The binder covers a surface of the ribonuclease P protein component from Pseudomonadota where beta strands and short loops lie between helices. Nonpolar side chains and exposed backbone there are bordered by many arginines and lysines. The binder is a nanobody, and each chain is numbered sequentially rather than by an antibody scheme. All structures and binding effects described here are predicted by computation, not measured.

Target sequence: MPFQSAQRLRHKSEFDRVYREARRCGDAYFAIASCNTGRAFPRLGLSIAGRIVGNAVRRNRIKRLIRESFRQHQHELPPVDIVVNARSGARTADNAAIVRSLEKHWRTVIKQCASS

Starting nanobody: EVQLLESGGGLVQPGGSLRLSCAASGFTILWYLMSWVRQAPGKGPEWVSAIYVFFEFGDYADSVKGRFTISRDNSKNTLYLQMNSLRAEDTAVYYCAKIDFYGDYEFSYRGQGTLVTVSS

Predicted structure:
């Protein structure tokens, strides 16, 4: 499934709104904020600081893994705006650990939306 | 406008402690990634610590883990760095930074810095 440009958070005001209204979850790899919208589809914003995850190669790897996981699970996600922040634990984690963490967080986002 | 004002630097002996403060104005730190960066004489800047203030999660460079603690007081809009077990290699100007990024972009501001000297 392609990751469409309409599914990306792009503007500071969109990120700011997510943080103001968000529910939160996280682990050693990620800190995730999400909030409900009136849209028909989920959207993804990435906040991946190169300083925290090490270098450009590691940053690009982490971004790719997040986008791929989101793309694969997008049909299960409610119409929420999601911001994914990388923590230093993600810097040296293997791909399997990162994917498992993301899948857990997608399930948490689904539960948080259902209970509102 | 965004302003960051670092303080608390000084001269300290090896093994000693200092607490740095960063008073922020023009924005609320709660919504941002806040960071400490240091620059030793003749060297490039080195990331020290960051906190996603909304989540209360702190992250650290390997060189300072277990010795430094980043924290904040949201009511004072102030970021802190507690530095323990200081070493000569910790000597640097320490800067507080606000990191704005959205999507794939990264954008940061920093203050004027506060000098920490670790010396006998």
């Amino acid at each position: 499934m392609p990751f469409q440009s309409a599914q990306r958070l792009r503007h500071k005001s969109e990120f700011d709104r997510v943080y103001r209204e968000a529910r939160r979850c996280g682990d050693a790899y990620f800190a995730i904020a999400s909030c409900n919208t009136g849209r028909a589809f989920p959207r993804l914003g990435l906040s991946i600081a190169g300083r925290i995850v090490g270098n450009a190669v590691r940053r690009n790897r982490i971004k790719r893994l997040i986008r791929e996981s989101f793309r694969q699970h997008q049909h299960e996600l409610p119409p929420v705006d999601i911001v994914v922040n990388a923590r230093s634990g993600a810097r040296t984690a293997d791909n399997a650990a990162i994917v498992r963490s993301l899948e857990k967080h997608w399930r948490t986002v689904i539960k948080q939306c259902a209970s509102s | 406008e965004v302003q960051l004002l670092e303080s608390g630097g000084g001269l300290v002996q090896p093994g000693g402690s200092l607490r740095l403060s960063c008073a922020a104005s023009g924005f609320t730190i709660l919504w941002y990634l806040m960071s400490w960066v240091r620059q030793a004489p003749g060297k490039g800047p080195e990331w020290v610590s960051a906190i996603y203030v909304f989540f209360e999660f702190g992250d650290y460079a390997d060189s300072v883990k277990g010795r430094f603690t980043i924290s904040r007081d949201n009511s004072k809009n102030t970021l802190y760095l507690q530095m323990n077990s200081l070493r000569a290699e910790d000597t640097a100007v320490y800067y507080c930074a606000k990191i704005d990024f959205y999507g794939d972009y990264e954008f940061s501001y920093r203050g004027q810095g506060t000098l920490v000297t670790v010396s006998s």

Target residues are always labelled as such; all others belong to the nanobody. Each variant is made from the running best, initially the starting nanobody, and compared with it.

## Variant 1: S108E

S108E, in CDR3, leaves predicted affinity about the same. Serine only grazes target R51, whereas glutamate forms a salt bridge with it. Elsewhere, G103 and E106 gain polar contacts while Y102 loses its packing against target F15. These changes bring no net benefit, and the starting design remains the running best.

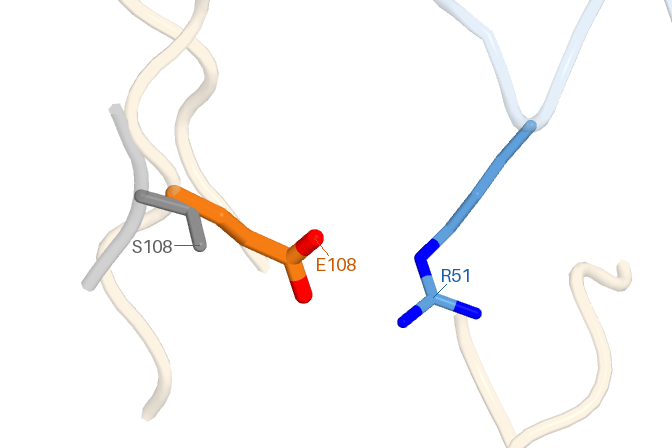
S108E beside target R51, with the old side chain in gray, the new one in orange and target residues in blue. Only one of the repeated predictions is pictured each time, with dashes for its possible hydrogen bonds; the discussion ignores those that don't recur across predictions.

## Variant 2: G103D

With G103D in CDR3, the prediction hardly moves. Glycine makes only glancing contacts, while aspartate pairs with target R8, rests against target R10 and shares a backbone hydrogen bond with it. Y102 again leaves target F15, which may offset the gains. The substitution is not kept.

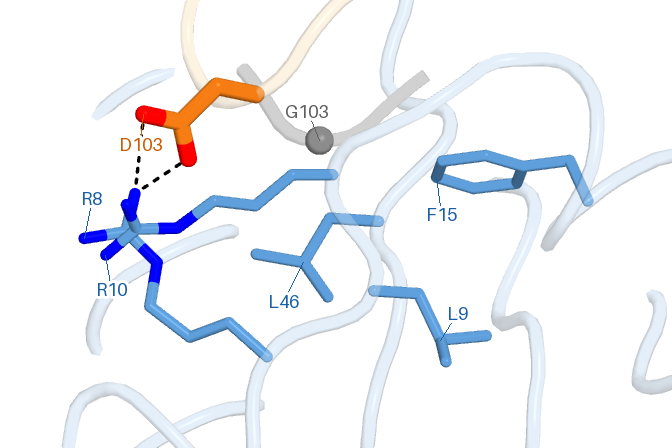
G103D among target R8, L9, R10, F15 and L46.

## Variant 3: D104E

The CDR3 substitution D104E comes out level with the running best. Both acids form salt bridges with target K63 and R67 and a backbone hydrogen bond to target R59. These long, flexible partners probably accommodate the extra methylene group. D104 stays.

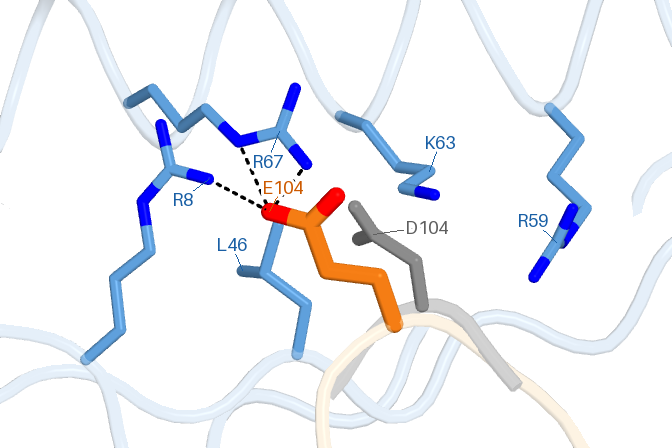
D104E with target R59, K63 and R67.

## Variant 4: Y52M

Predicted binding is essentially unchanged by Y52M in CDR2. Tyrosine lies against target I52, N85 and A86 and hydrogen-bonds to the backbone of the last. Methionine retains only the contact with target N85, although G103 and E106 gain polar contacts elsewhere. A sizeable nonpolar side chain seems an adequate substitute here, but the running best keeps tyrosine.

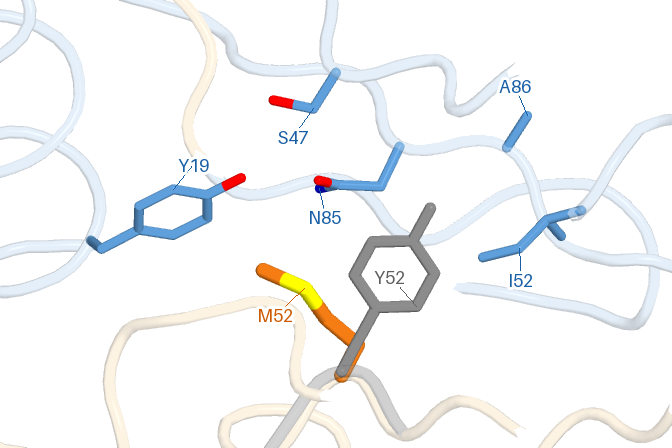
Y52M near target I52, N85 and A86.

## Variant 5: V53P

V53P, in CDR2, increases predicted affinity. Valine has no persistent partner, but proline sits against target Y19 on a helix. F54 also meets that ring as W31 leaves it, and W47 and I99 gain packing while Y52 and Y102 lose some. Proline restricts the backbone and may hold the loop in a suitable shape. This variant becomes the running best.

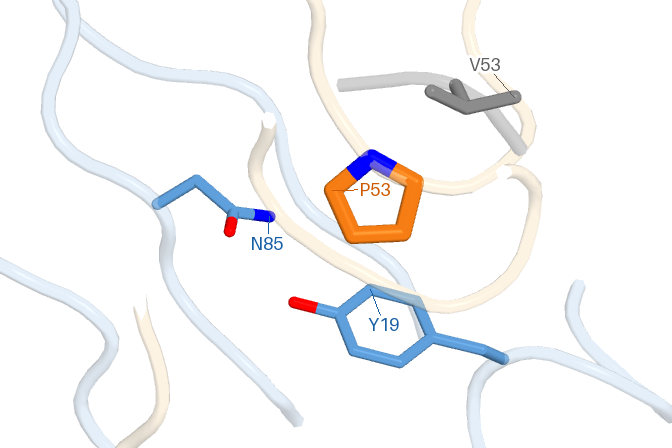
V53P near target Y19 and N85, with the old binder laid onto the new pose.

## Variant 6: Y52R

Y52R is strongly disfavored by the calculation. In the running best, tyrosine contacts target I52, N85 and R87 and bonds to the backbone of target A86. The arginine variant cannot be placed reliably, so its contacts are unknown. Repulsion from target R87 is one possible cause, and tyrosine stays.

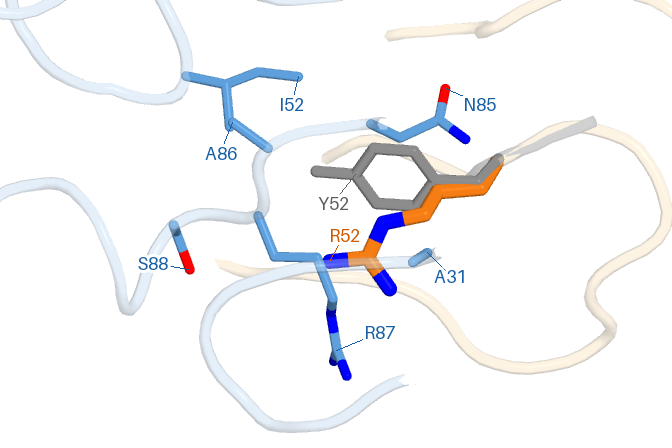
Y52R laid onto the earlier design's pose, near target I52, N85, A86 and R87.

## Variant 7: S108E

S108E, now made with P53 present, comes out ahead in the prediction. Serine has no lasting contact in this background, while glutamate lies along target R51 and forms a salt bridge with it. That bridge brought no benefit in variant 1, so its value appears to depend on the rest of the interface. The running best now carries V53P+S108E.

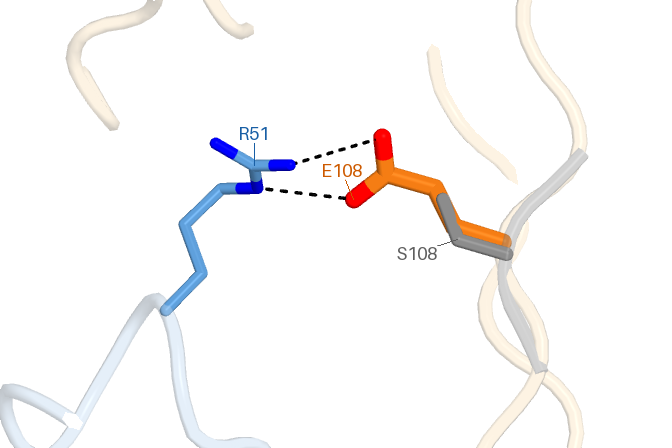
S108E next to target R51.

## Variant 8: D59G

Predicted affinity decreases sharply with D59G in CDR2. Aspartate forms a salt bridge with target R87 and hydrogen bonds to both the side chain and backbone of target S88. Glycine keeps none of these, and Y52, F54 and F57 also lose contacts, suggesting that D59 anchors the loop. The substitution is dropped.

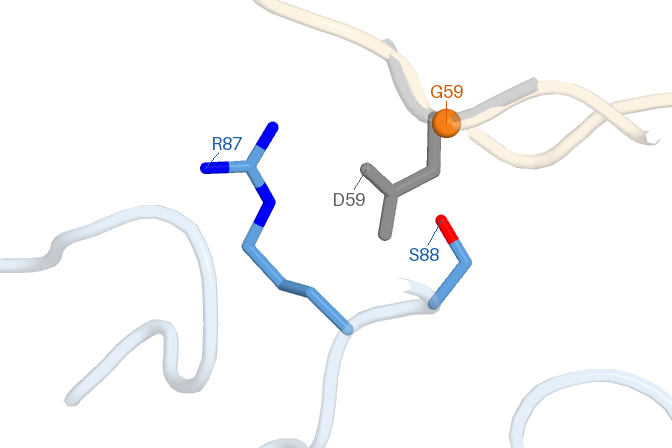
D59G beside target R87 and S88.

## Variant 9: F55I

F55I, also in CDR2, weakens predicted binding. Phenylalanine spreads across target R24, A31 and I32 on the strands, whereas isoleucine reaches only target A31. Y52 and F57 lose some packing too. A broad, flat ring probably covers this patch better than a branched chain, and F55 is retained.

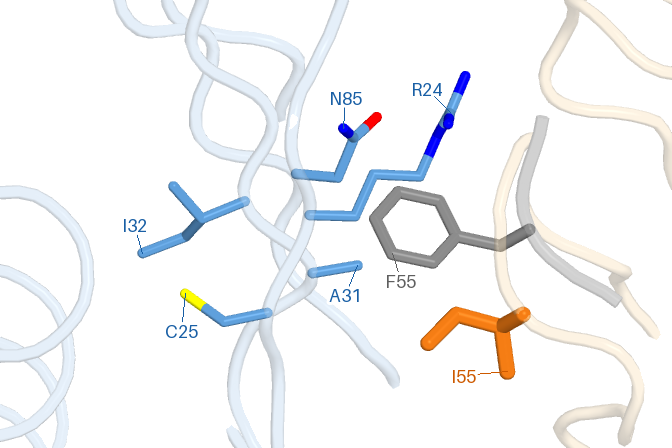
F55I with target R24, A31 and I32.

## Variant 10: W31Y

The CDR1 substitution W31Y makes predicted binding much stronger. Tryptophan leans on target R20; tyrosine instead lies against target D16, and its backbone hydrogen-bonds to target K12. The smaller ring may let the loop settle better along this helix, outweighing the loss of F54's backbone bond to target R24. The running best becomes W31Y+V53P+S108E.

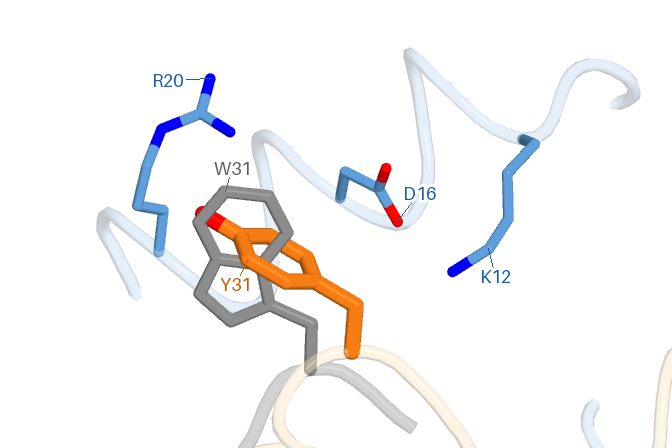
W31Y alongside target K12, D16 and R20.

## Variant 11: Y52S

Y52S comes out far behind in the prediction. Serine hydrogen-bonds to target N85 but gives up the ring's packing and its bond to the backbone of target A86. Since methionine was tolerated without that bond, albeit in an earlier background, lost bulk is the likelier cause. With arginine also disfavored, the position seems to suit a large, uncharged residue. Y52 stays.

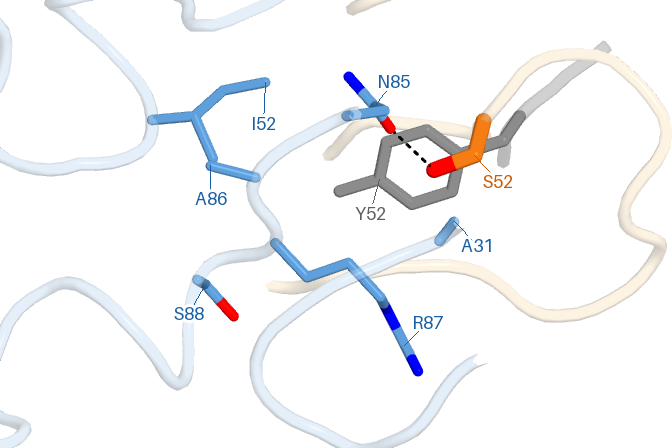
Y52S among target I52, N85, A86 and R87.

## Variant 12: F57Q

The calculation strongly disfavors F57Q in CDR2. Phenylalanine rests on target A31 and R87, while glutamine finds no stable partner. D59 also loses its salt bridge with target R87, so the ring may help position that arginine as well as cover nonpolar surface. The running best is unchanged.

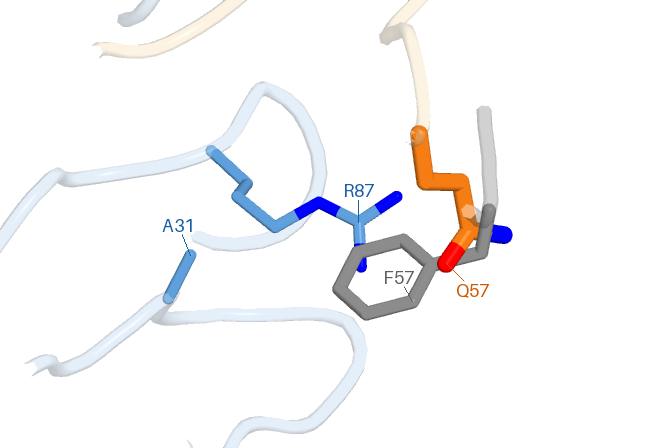
F57Q near target A31 and R87.

## Variant 13: D59Q

With D59Q, predicted binding is much weaker. Glutamine still touches target R87 and bonds to the backbone of target S88, but it loses the salt bridge and the bond to the serine side chain. Both its neutrality and its extra length probably count against it, and it is not kept.

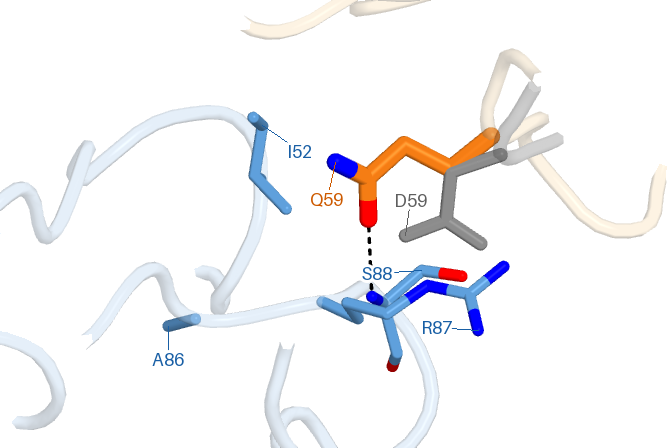
D59Q with target I52, A86, R87 and S88.

## Variant 14: Y31Q

Y31Q decreases predicted affinity. The backbone hydrogen bond to target K12 survives, but packing against target D16 disappears. Tyrosine's advantage therefore seems to depend on the fit of its ring and not on the backbone bond alone. Y31 is retained.

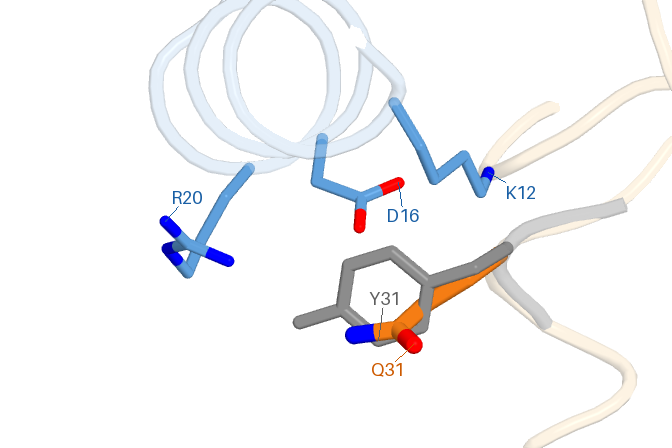
Y31Q beside target K12, D16 and R20.

## Variant 15: D59T

D59T comes out behind in the prediction, though by less than glycine or glutamine. Threonine preserves the hydrogen bonds to target S88 and nestles against target I52 and R87, but cannot form the salt bridge. The series suggests that a short polar side chain supplies part of the benefit and negative charge adds more. Aspartate stays.

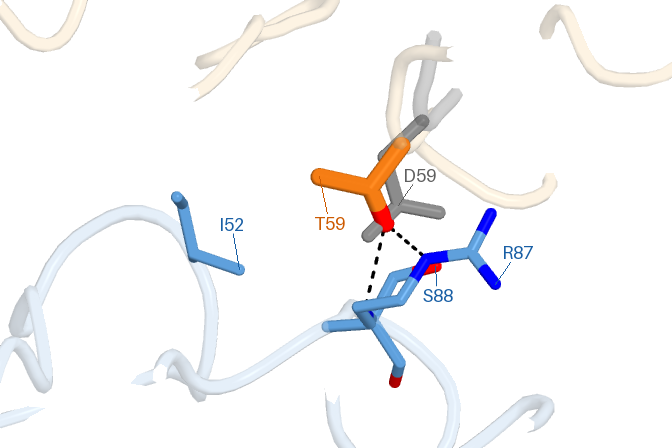
D59T near target I52, R87 and S88.

## Variant 16: Y32E

Y32E, in CDR1, makes little difference to predicted binding. Tyrosine's packing against target K12 gives way to a salt bridge, while Y31 loses its backbone bond to the same lysine. The exchange appears roughly even, and the running best keeps Y32.

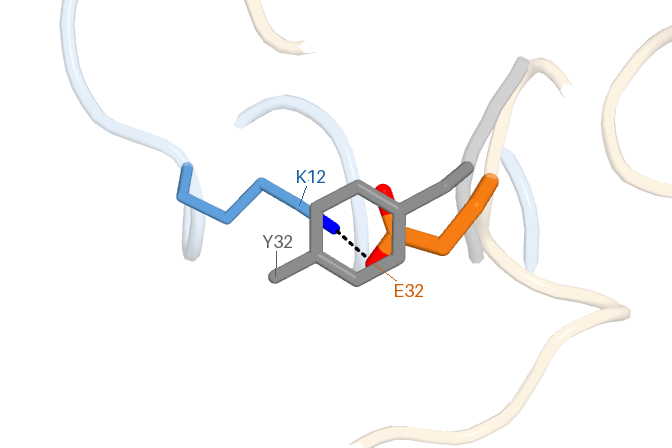
Y32E next to target K12.

## Variant 17: D104Q

D104Q is neither favored nor disfavored by the calculation. Glutamine keeps the backbone hydrogen bond to target R59 but loses the one to target K63, along with the salt bridges to target K63 and R67. The contacts do not explain why this costs so little. D104 stays.

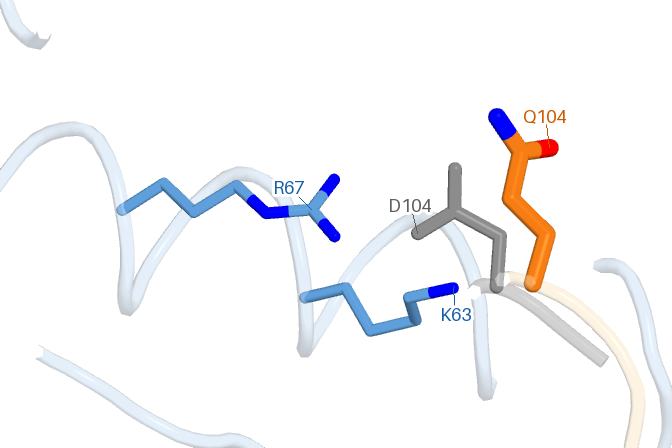
D104Q beside target K63 and R67.

The best design overall is variant 10, which carries W31Y+V53P+S108E. Its interface is modelled with confidence, and its predicted binding is much stronger than that of the starting nanobody.

Final nanobody: EVQLLESGGGLVQPGGSLRLSCAASGFTILYYLMSWVRQAPGKGPEWVSAIYPFFEFGDYADSVKGRFTISRDNSKNTLYLQMNSLRAEDTAVYYCAKIDFYGDYEFEYRGQGTLVTVSS

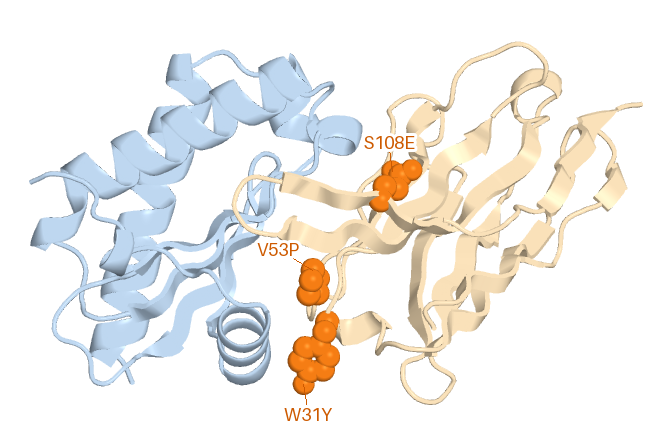
The final complex, with the target in pale blue, the binder in pale orange and the side chains changed by W31Y+V53P+S108E as orange spheres.

Against this target, the predictions favor an interface carried largely by CDR2. They prefer a large, uncharged side chain at 52, phenylalanine rings at 55 and 57 over the target's strands, and aspartate at 59 to engage target R87 and S88 together. Proline at 53 and tyrosine at 31 suit the helix bearing target K12, D16 and Y19. Glutamate at 108 pairs with target R51 and is favored once P53 is present.

The calculations argue against arginine or serine at 52, isoleucine at 55, glutamine at 57, tryptophan or glutamine at 31, and every replacement tried for D59. Although the surface is rich in positive charge, a salt bridge is no guarantee of stronger predicted binding: adding one at 32 or 103, or removing those at 104, changes little.